# Fitting a helical minibinder to the loops of LAIR-1

How does a helix hold on to a surface made largely of loops? This site on leukocyte associated immunoglobulin like receptor 1 (LAIR-1), from Caniformia, mixes charged side chains and exposed backbone with a few hydrophobic patches. A binder has to cover those patches while compensating any polar groups it takes away from water.

Target sequence: SGLSLTRSSLSALCLGGGLHAQQGVLPSPSIWAQPSSEIPRGQPVTIVCQGPAGAETFRLEKEGSALHKDVRNPQHETQARFPIPAVGEDTARRYRCLYNKDGTWSDRSKELQLVVTAGPPHPHTEDSSSHIPTVCGAHG

Starting minibinder, 82 residues: SEAERAKLRRQLAQWQRMLREAEQLARGEERELRRLLEQLRQNPGDERVRRKAESSRRDLEIGYPNMERSRGKIRQLQRALA

Co-folded model of the target and the binder:
């Protein structure tokens, strides 16, 4: 971006559409994880997608997968929640979300990377192992 | 009206693009699943590979119905523009 501040430069930018230059393009939603994007193995996390009032459907997409989950929003909420009951190798991925409003899909959100952290190294003599990091390995 | 038809055409293009992307991802995931299943045929006790195959199959099971709904929406938009 230049430092050109001439009125003719501003006029050219106005010819580019002004405030309505994004007609037909809905702004991206926000995406985040609760309680955190770094979760011990086996623990729950919820991915939250936040868009504007009037969003009819929210969609969560998982990187590299045909998986997408749709949540219909009949209650006029601005957030959709996508719970993951137990994080592991297969859920420690990048996610994006988007929404549909009035028949039109928004741009996708930024990517959210879920990271699985290691639990204590306890043998299988116990069933409560909650800390095993699996981020992007061939072996989780 | 012309404005309404233009809106429908933009929506149709969006749905078609998103469906093509999902179909491309599904083909890749199907290839990976076939690879994993062959590994399991050679070593049926490999629990790591079994878990990965089960996860991939579950992902496809969710994605296929969603793609079919997208195809339905596309047909609906095409009829509206006919």
């Amino acid at each position: 971006s230049g430092l050109s501040l001439t009125r003719s430069s501003l006029s050219a930018l106005c010819l580019g559409g002004g405030l309505h230059a994004q007609q037909g393009v809905l702004p991206s939603p926000s995406i985040w994880a609760q309680p955190s994007s770094e979760i011990p193995r086996g623990q729950p996390v919820t991915i939250v997608c936040q868009g504007p009032a009037g969003a009819e459907t929210f969609r969560l997409e998982k990187e590299g997968s045909a998986l997408h989950k749709d949540v219909r929003n009949p209650q006029h909420e601005t957030q959709a929640r996508f719970p993951i009951p137990a994080v592991g190798e297969d859920t420690a991925r990048r996610y994006r979300c988007l929404y549909n409003k009035d028949g039109t899909w928004s741009d996708r959100s930024k990517e959210l990377q879920l990271v699985v952290t290691a639990g204590p190294p306890h043998p299988h003599t116990e069933d409560s192992s909650s800390h095993i990091p699996t981020v992007c390995g061939a072996h989780g | 009206s012309e404005a309404e038809r233009a809106k429908l055409r933009r929506q149709l293009a969006q749905w078609q693009r998103m469906l093509r992307e999902a179909e491309q991802l599904a083909r890749g995931e199907e290839r990976e699943l076939r690879r994993l299943l062959e590994q399991l045929r050679q070593n049926p006790g490999d629990e790591r590979v079994r878990r990965k195959a089960e996860s991939s199959r579950r992902d496809l099971e969710i994605g296929y119905p969603n793609m079919e709904r997208s195809r339905g929406k596309i047909r609906q938009l095409q009829r509206a523009l006919a």

Every structure, gain, loss and tie described here is computed rather than measured.

On the binder's first helix, Gln14, Trp15 and Met18 gather around target Trp105, flanked by salt bridges from Lys7 to target Asp102 and from Glu21 to target Arg108. Leu25 and Glu29 meet the target loop around Ser65. On the second helix, Asp59 pairs with target Lys62, Ile62 rests on target Leu67, and Asn66 meets target His68. Each variant is compared with the baseline, the best design so far, which is initially the starting sequence.

## Polar contacts along the two helices

In the model, Gln11Leu + Gln14Tyr + Ser70Ala renders the binder much less sticky toward the target. In the baseline, Gln11 and Gln14 hydrogen-bond to the target backbone at Asp102 and Trp105 respectively, while Ser70 only grazes target Arg59. The variant cannot be placed reliably on the target. Losing the glutamine amides is a plausible cause, but the effects of the three substitutions cannot be separated.

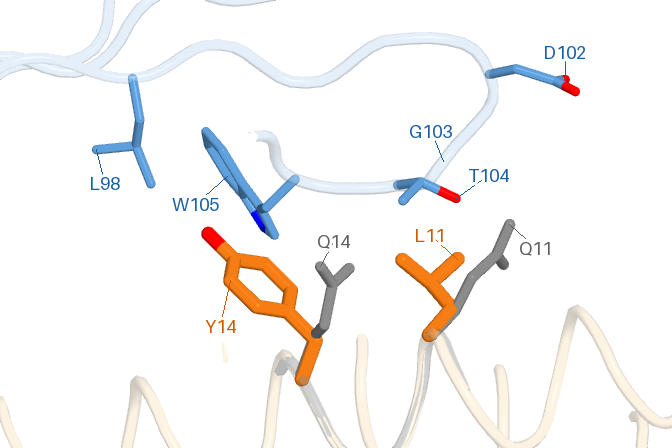
Gln14Tyr and Gln11Leu are overlaid on the baseline pose, with old side chains in gray, new ones in orange, and target Leu98 and Asp102 through Trp105 in blue. Throughout, dashed lines are the polar contacts of just the one model drawn; the text counts only contacts that most of the models share.

Within the binder, the Arg51Gln change does not appreciably alter predicted affinity. Arg51 only brushes target Glu89 and Asp90, and glutamine makes no lasting contact. A positive charge near acidic residues seems to add little when it is so loosely engaged, and the baseline stands.

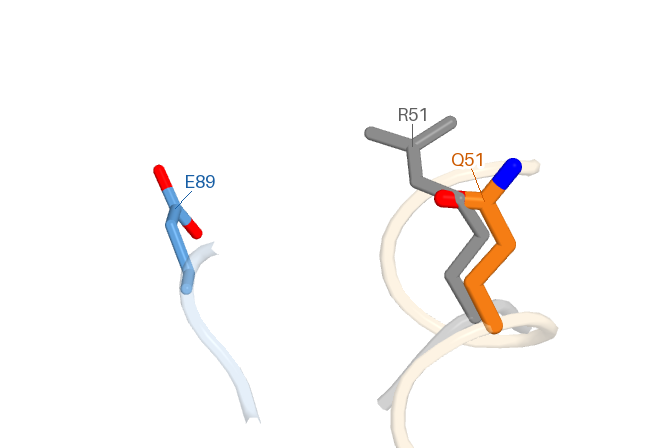
Arg51Gln is shown beside target Glu89.

A computed look at Glu21Leu suggests that it hurts binding badly. Glu21 forms a salt bridge with target Arg108, which leucine cannot do, and no dependable bound arrangement emerges. This variant alone cannot tell us whether the trouble is the missing charge or the added hydrophobic bulk.

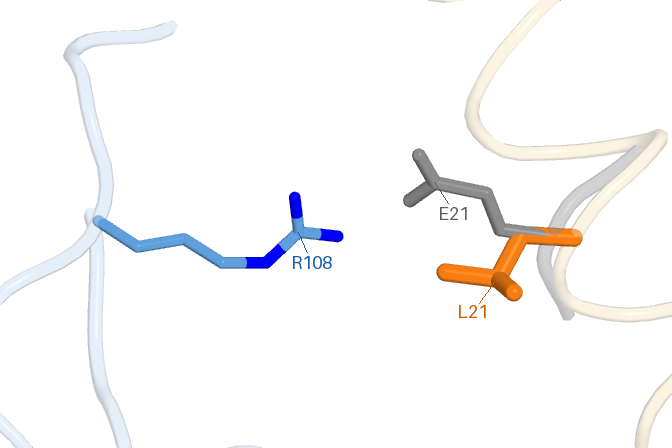
Glu21Leu is overlaid on the baseline pose near target Arg108.

## The target segment from Gly64 to His68

With Gln11Ile + Glu29Val + Asn66Ile, predicted binding goes down sharply. The original side chains hydrogen-bond to the target backbone at Asp102, Ala66 and His68 respectively, and Glu29 also bonds to target Ser65. The replacements cannot make such bonds, and their beta-branched shapes suit helices less well. Either feature could matter, but there is no trustworthy complex to inspect.

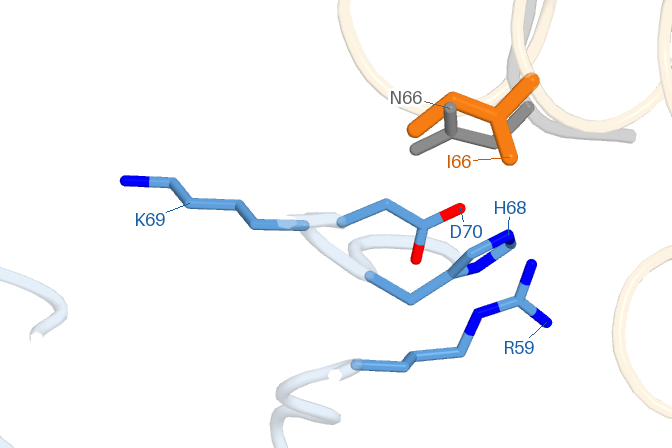
Asn66Ile is overlaid on the baseline pose among target Arg59, His68, Lys69 and Asp70.

Arg10Ser + Lys52Gln + Asn66His yields a binder expected to grip the target about as firmly as the baseline does. Positions 10 and 52 make no sustained contact before or after. His66 preserves the hydrogen bond to the backbone of target His68 and lies against both that residue and target Asp70. Keeping the bond may explain the tie, and the variant is not adopted.

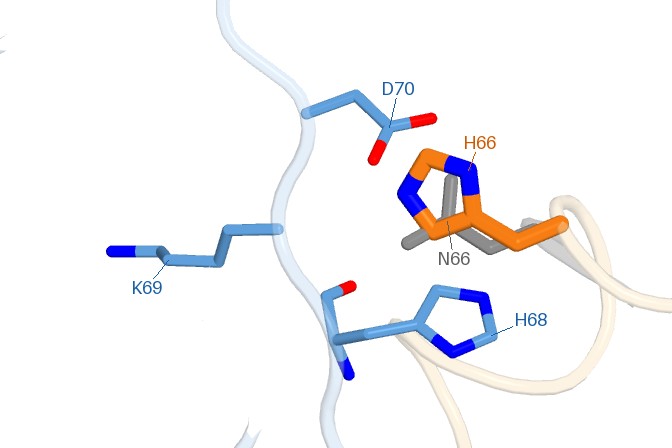
Asn66His is shown with target His68, Lys69 and Asp70.

Glu29Asp appears highly detrimental to modelled binding. Aspartate keeps the charge but is one methylene shorter, so it may fail to reach target Ser65 and the backbone of target Ala66. It is also a poorer helix former than glutamate. Both explanations are inferences, since the variant's position on the target is uncertain.

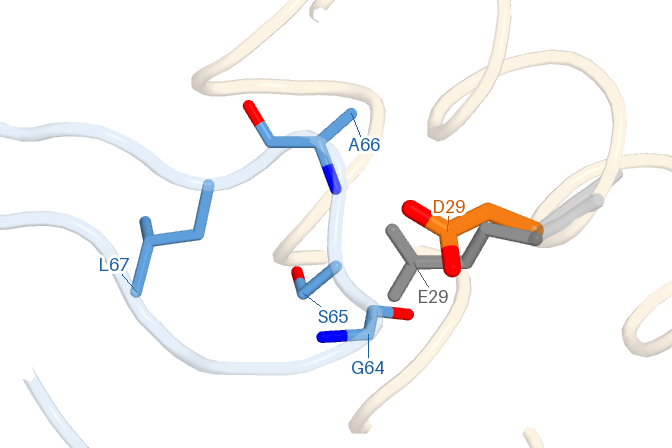
Glu29Asp is overlaid on the baseline pose beside target Gly64 through Leu67.

Glu29Pro is predicted to leave the binder far less sticky. The glutamate's hydrogen-bonding group is gone, and again no reliable complex forms. Proline lacks the backbone NH that a helix needs, so the damage may extend to the shape of the first helix. The starting design remains the baseline.

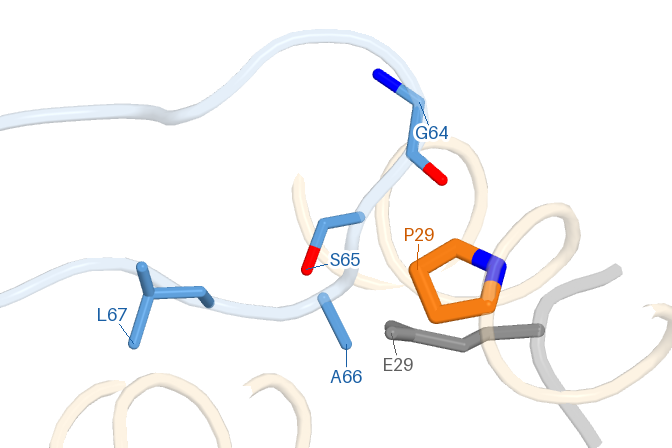
Glu29Pro is overlaid on the baseline pose beside target Gly64 through Leu67.

## Charges around the rim

The Gln24Arg + Arg27Glu + Arg69Glu change greatly increases the binder's predicted affinity. Positions 24 and 27 have no regular target partner in either form. Arg69 has none either, but Glu69 forms a salt bridge with target Arg72. Elsewhere, Arg58 gains a salt bridge to target Asp90 and Asn66 adds a hydrogen bond to target His68, while Met18 loses touch with target Arg59.

Reversing a positive charge near a target arginine is an attractive explanation, although no variant tests it alone. All three substitutions pass into the new baseline.

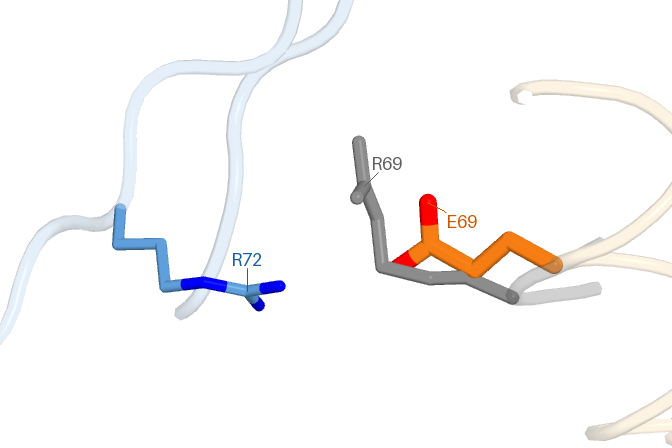
Arg69Glu is shown with target Arg72.

On calculation, Arg58Lys seems binding-neutral. The shorter lysine keeps the positive charge but does not maintain the salt bridge to target Asp90. That newly formed pair therefore seems to contribute little, as is common for salt bridges exposed to water. Arg58 stays.

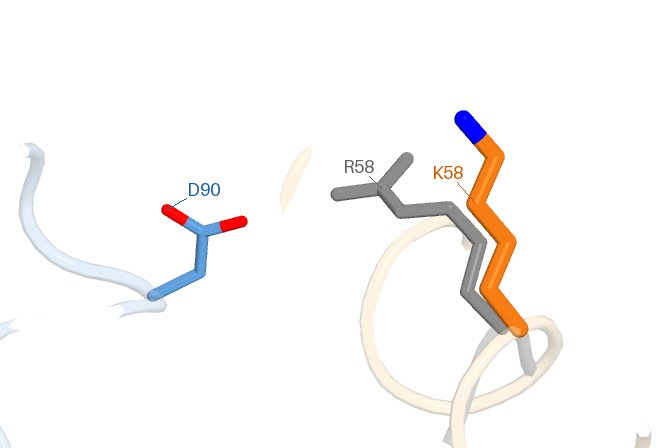
Arg58Lys is shown with target Asp90.

## Side chains facing the target backbone

With Asn66Phe, computed binding falls steeply. Asn66 hydrogen-bonds to both the backbone and the side chain of target His68. Phenylalanine offers a large ring with no comparable donor or acceptor, and the variant has no well-defined placement. Lost polar contacts, crowding or both could be responsible.

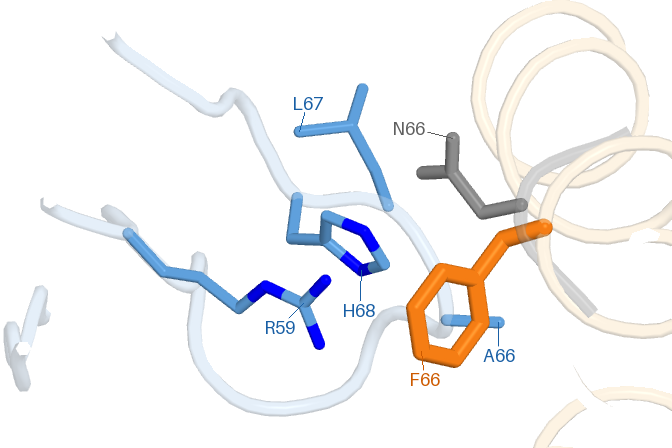
Asn66Phe is overlaid on the baseline pose near target Arg59, Ala66, Leu67 and His68.

Gln11Leu yields a binder predicted to grip much less firmly than the baseline. Here Gln11 hydrogen-bonds to target Thr104 and the backbone of target Asp102 while resting on target Gly103. Leucine merely leans on target Thr104. The salt bridges from Lys7 to target Asp102 and from Arg58 to target Asp90 also disappear, as does the Asn66 bond to the side chain of target His68. A hydrophobic group against this polar loop may unsettle the wider interface.

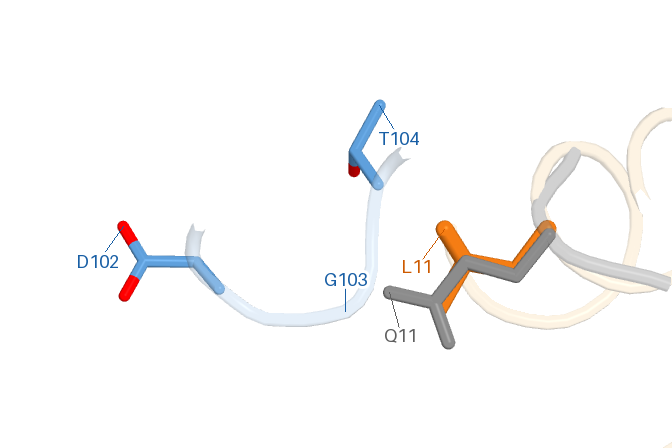
Gln11Leu is shown against target Asp102, Gly103 and Thr104.

Asn66His, now on its own, appears strongly detrimental to predicted binding. Histidine touches target His68 and Asp70 but loses the asparagine's hydrogen bonds, and a new bond from Trp15 to the backbone of target Gly103 evidently does not compensate. In the earlier, tolerated combination, histidine keeps the bond to the backbone of target His68. The contrast suggests that this bond matters, and that the surrounding sequence decides whether histidine can make it.

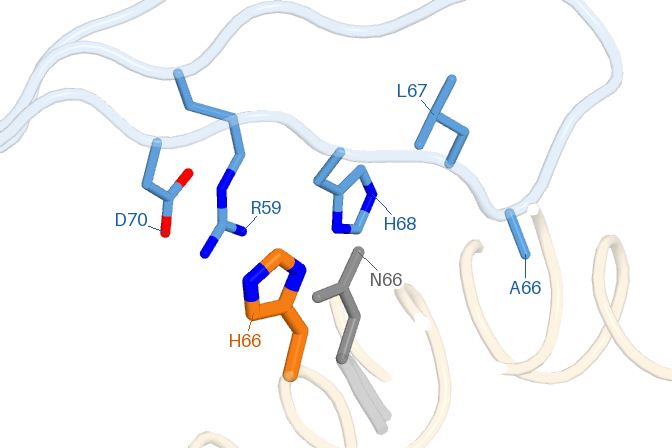
Asn66His is shown among target Arg59, Ala66, Leu67, His68 and Asp70.

In the model, Leu25Tyr + Gln39Arg + Asn66Ile makes the binder much less sticky. Leu25 covers target Gly64, Ser65 and Ala66, whereas tyrosine reaches only the latter two, and Glu29 loses its bond to target Ser65. Position 39 stays out of contact. Ile66 touches target His68 without hydrogen bonding, which fits the other results at that position, though the tyrosine may share the blame.

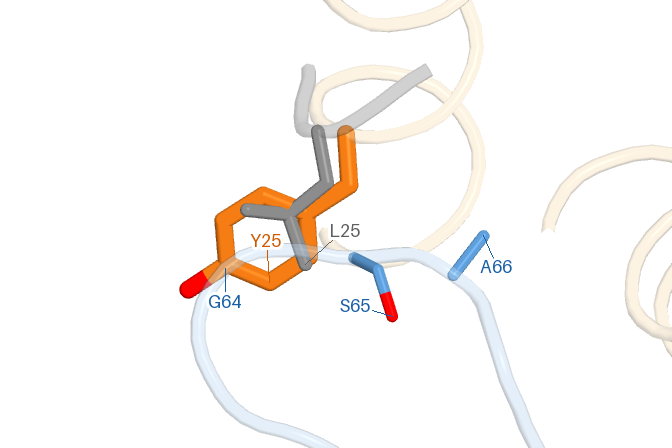
Leu25Tyr is shown against target Gly64, Ser65 and Ala66.

The Glu29Leu change leaves the binder's computed affinity essentially unaltered. Leucine gives up the contacts with target Ser65 and Ala66, and its neighbors adjust. Ala22 now meets target Ala66, Leu25 shifts from target Ser65 to Leu67, and Asn66 trades its bond to the side chain of target His68 for one to the backbone of target Ala66.

The glutamate's bonds thus look dispensable in this baseline. Leucine favors helices, unlike aspartate, proline and valine, which may explain the difference, although those are tested on the starting sequence. Glu29 is retained.

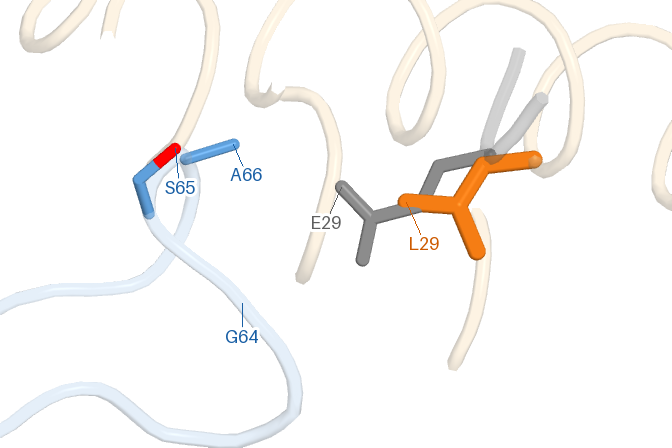
Glu29Leu is shown beside target Gly64, Ser65 and Ala66.

## The helical framework and the Asp102 to Arg108 loop

With Pro65Ala, predicted binding goes up. Neither residue makes a persistent target contact, and the hydrogen bonds from Gln11 to target Thr104 and from Asn66 to the side chain of target His68 are lost, so the contacts do not explain the gain. One reasonable inference is that alanine steadies the second helix immediately beside Asn66. Ala65 joins the baseline.

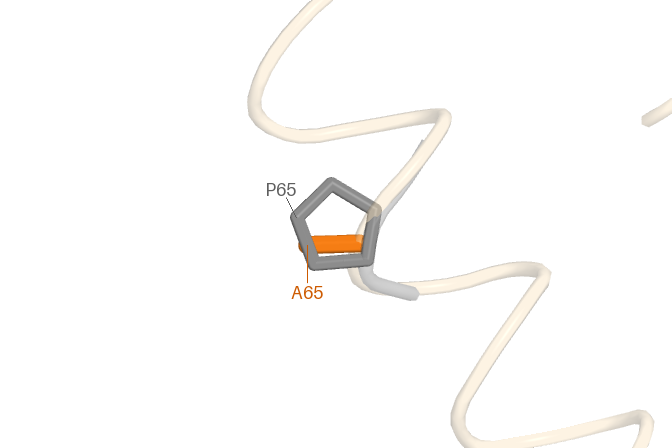
Pro65Ala is shown with no target residue close enough to draw.

Glu21Ala yields a binder expected to hold on about as firmly as this new baseline. The salt bridge to target Arg108 vanishes, and alanine supplies nothing in its place. Loss of that bridge is therefore an incomplete explanation for the Glu21Leu result, which may reflect leucine's bulk or the different baseline. Glu21 stays.

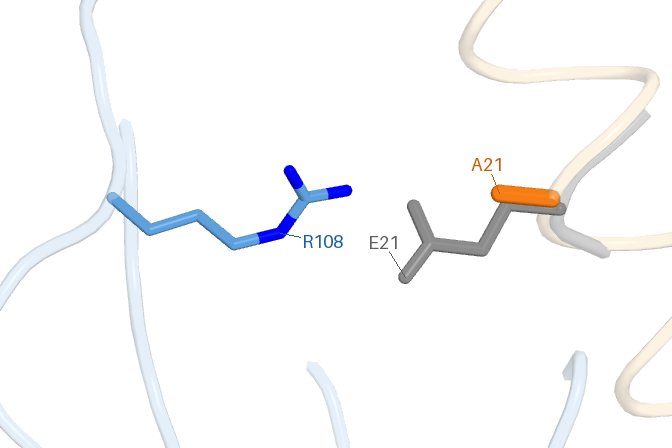
Glu21Ala is shown with target Arg108.

Arg24Gln appears inconsequential for modelled binding. It restores the starting residue, and neither side chain engages the target consistently. This suggests that the earlier triple substitution owes its gain mainly to Glu27, Glu69 or both. The baseline keeps Arg24.

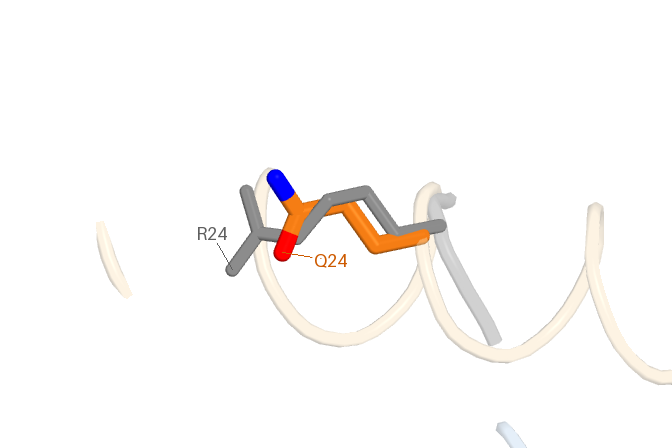
Arg24Gln is shown with no target residue within drawing range.

Gln11Ser renders the binder about as sticky as before, by prediction. In this baseline Gln11 simply rests against target Gly103, and serine hydrogen-bonds to that residue's backbone. Set beside the leucine result, this suggests that polarity matters more than length here. The substitution is not carried forward.

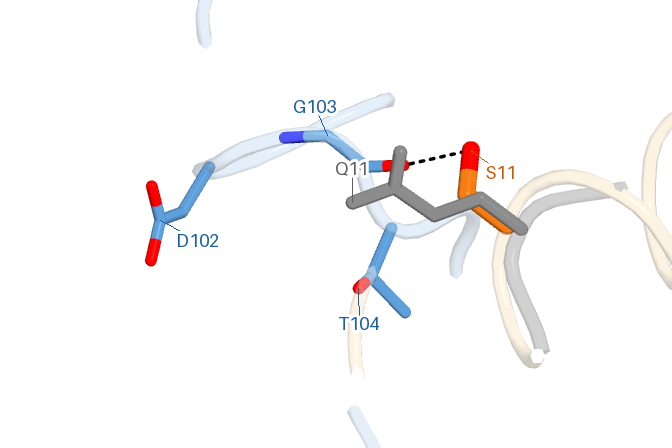
Gln11Ser is shown against target Asp102, Gly103 and Thr104.

## The interface as a whole

The best design carries Gln24Arg + Arg27Glu + Pro65Ala + Arg69Glu. It is predicted to bind far better than the start, with a confidently modelled interface.

Final sequence: SEAERAKLRRQLAQWQRMLREAERLAEGEERELRRLLEQLRQNPGDERVRRKAESSRRDLEIGYANMEESRGKIRQLQRALA

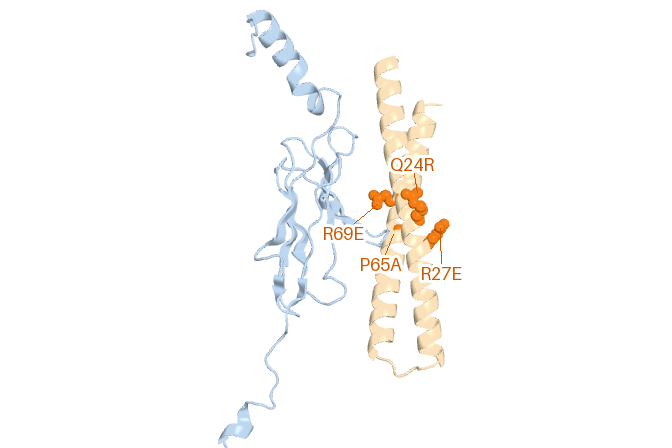
The final complex is shown with the target in pale blue, the binder in pale orange and the side chains that differ from the start as orange spheres.

The predictions favor a binder that keeps Gln14, Trp15 and Met18 around target Trp105, Leu25 across target Gly64 to Ala66, and Ile62 on target Leu67. Polar partners surround this packing: Lys7 with target Asp102, Ser55 with target Asp90, and Asp59 with target Lys62. None of these binder positions is varied alone, so their importance is inferred from the modelled structure.

The clearest preferences lie where the binder meets target backbone. Position 66 favors asparagine, bonded to the backbone of target His68, and position 11 favors a polar side chain such as glutamine or serine. Hydrophobic replacements at either are best avoided, and histidine at 66 is unreliable. Position 21 accepts glutamate or alanine and position 29 glutamate or leucine, at least in the later baselines, whereas leucine at 21 and aspartate or proline at 29 fare badly in the starting design.

Around these contacts, the predictions favor alanine over proline at 65 and, taken together, glutamates over arginines at 27 and 69. The bridge from Glu69 to target Arg72 is not among the final design's steady contacts, so that benefit may lie in overall charge rather than a fixed pair. The computed picture is of a target that wants polar partners for its exposed backbone, presented on regular helices with less positive charge around the rim.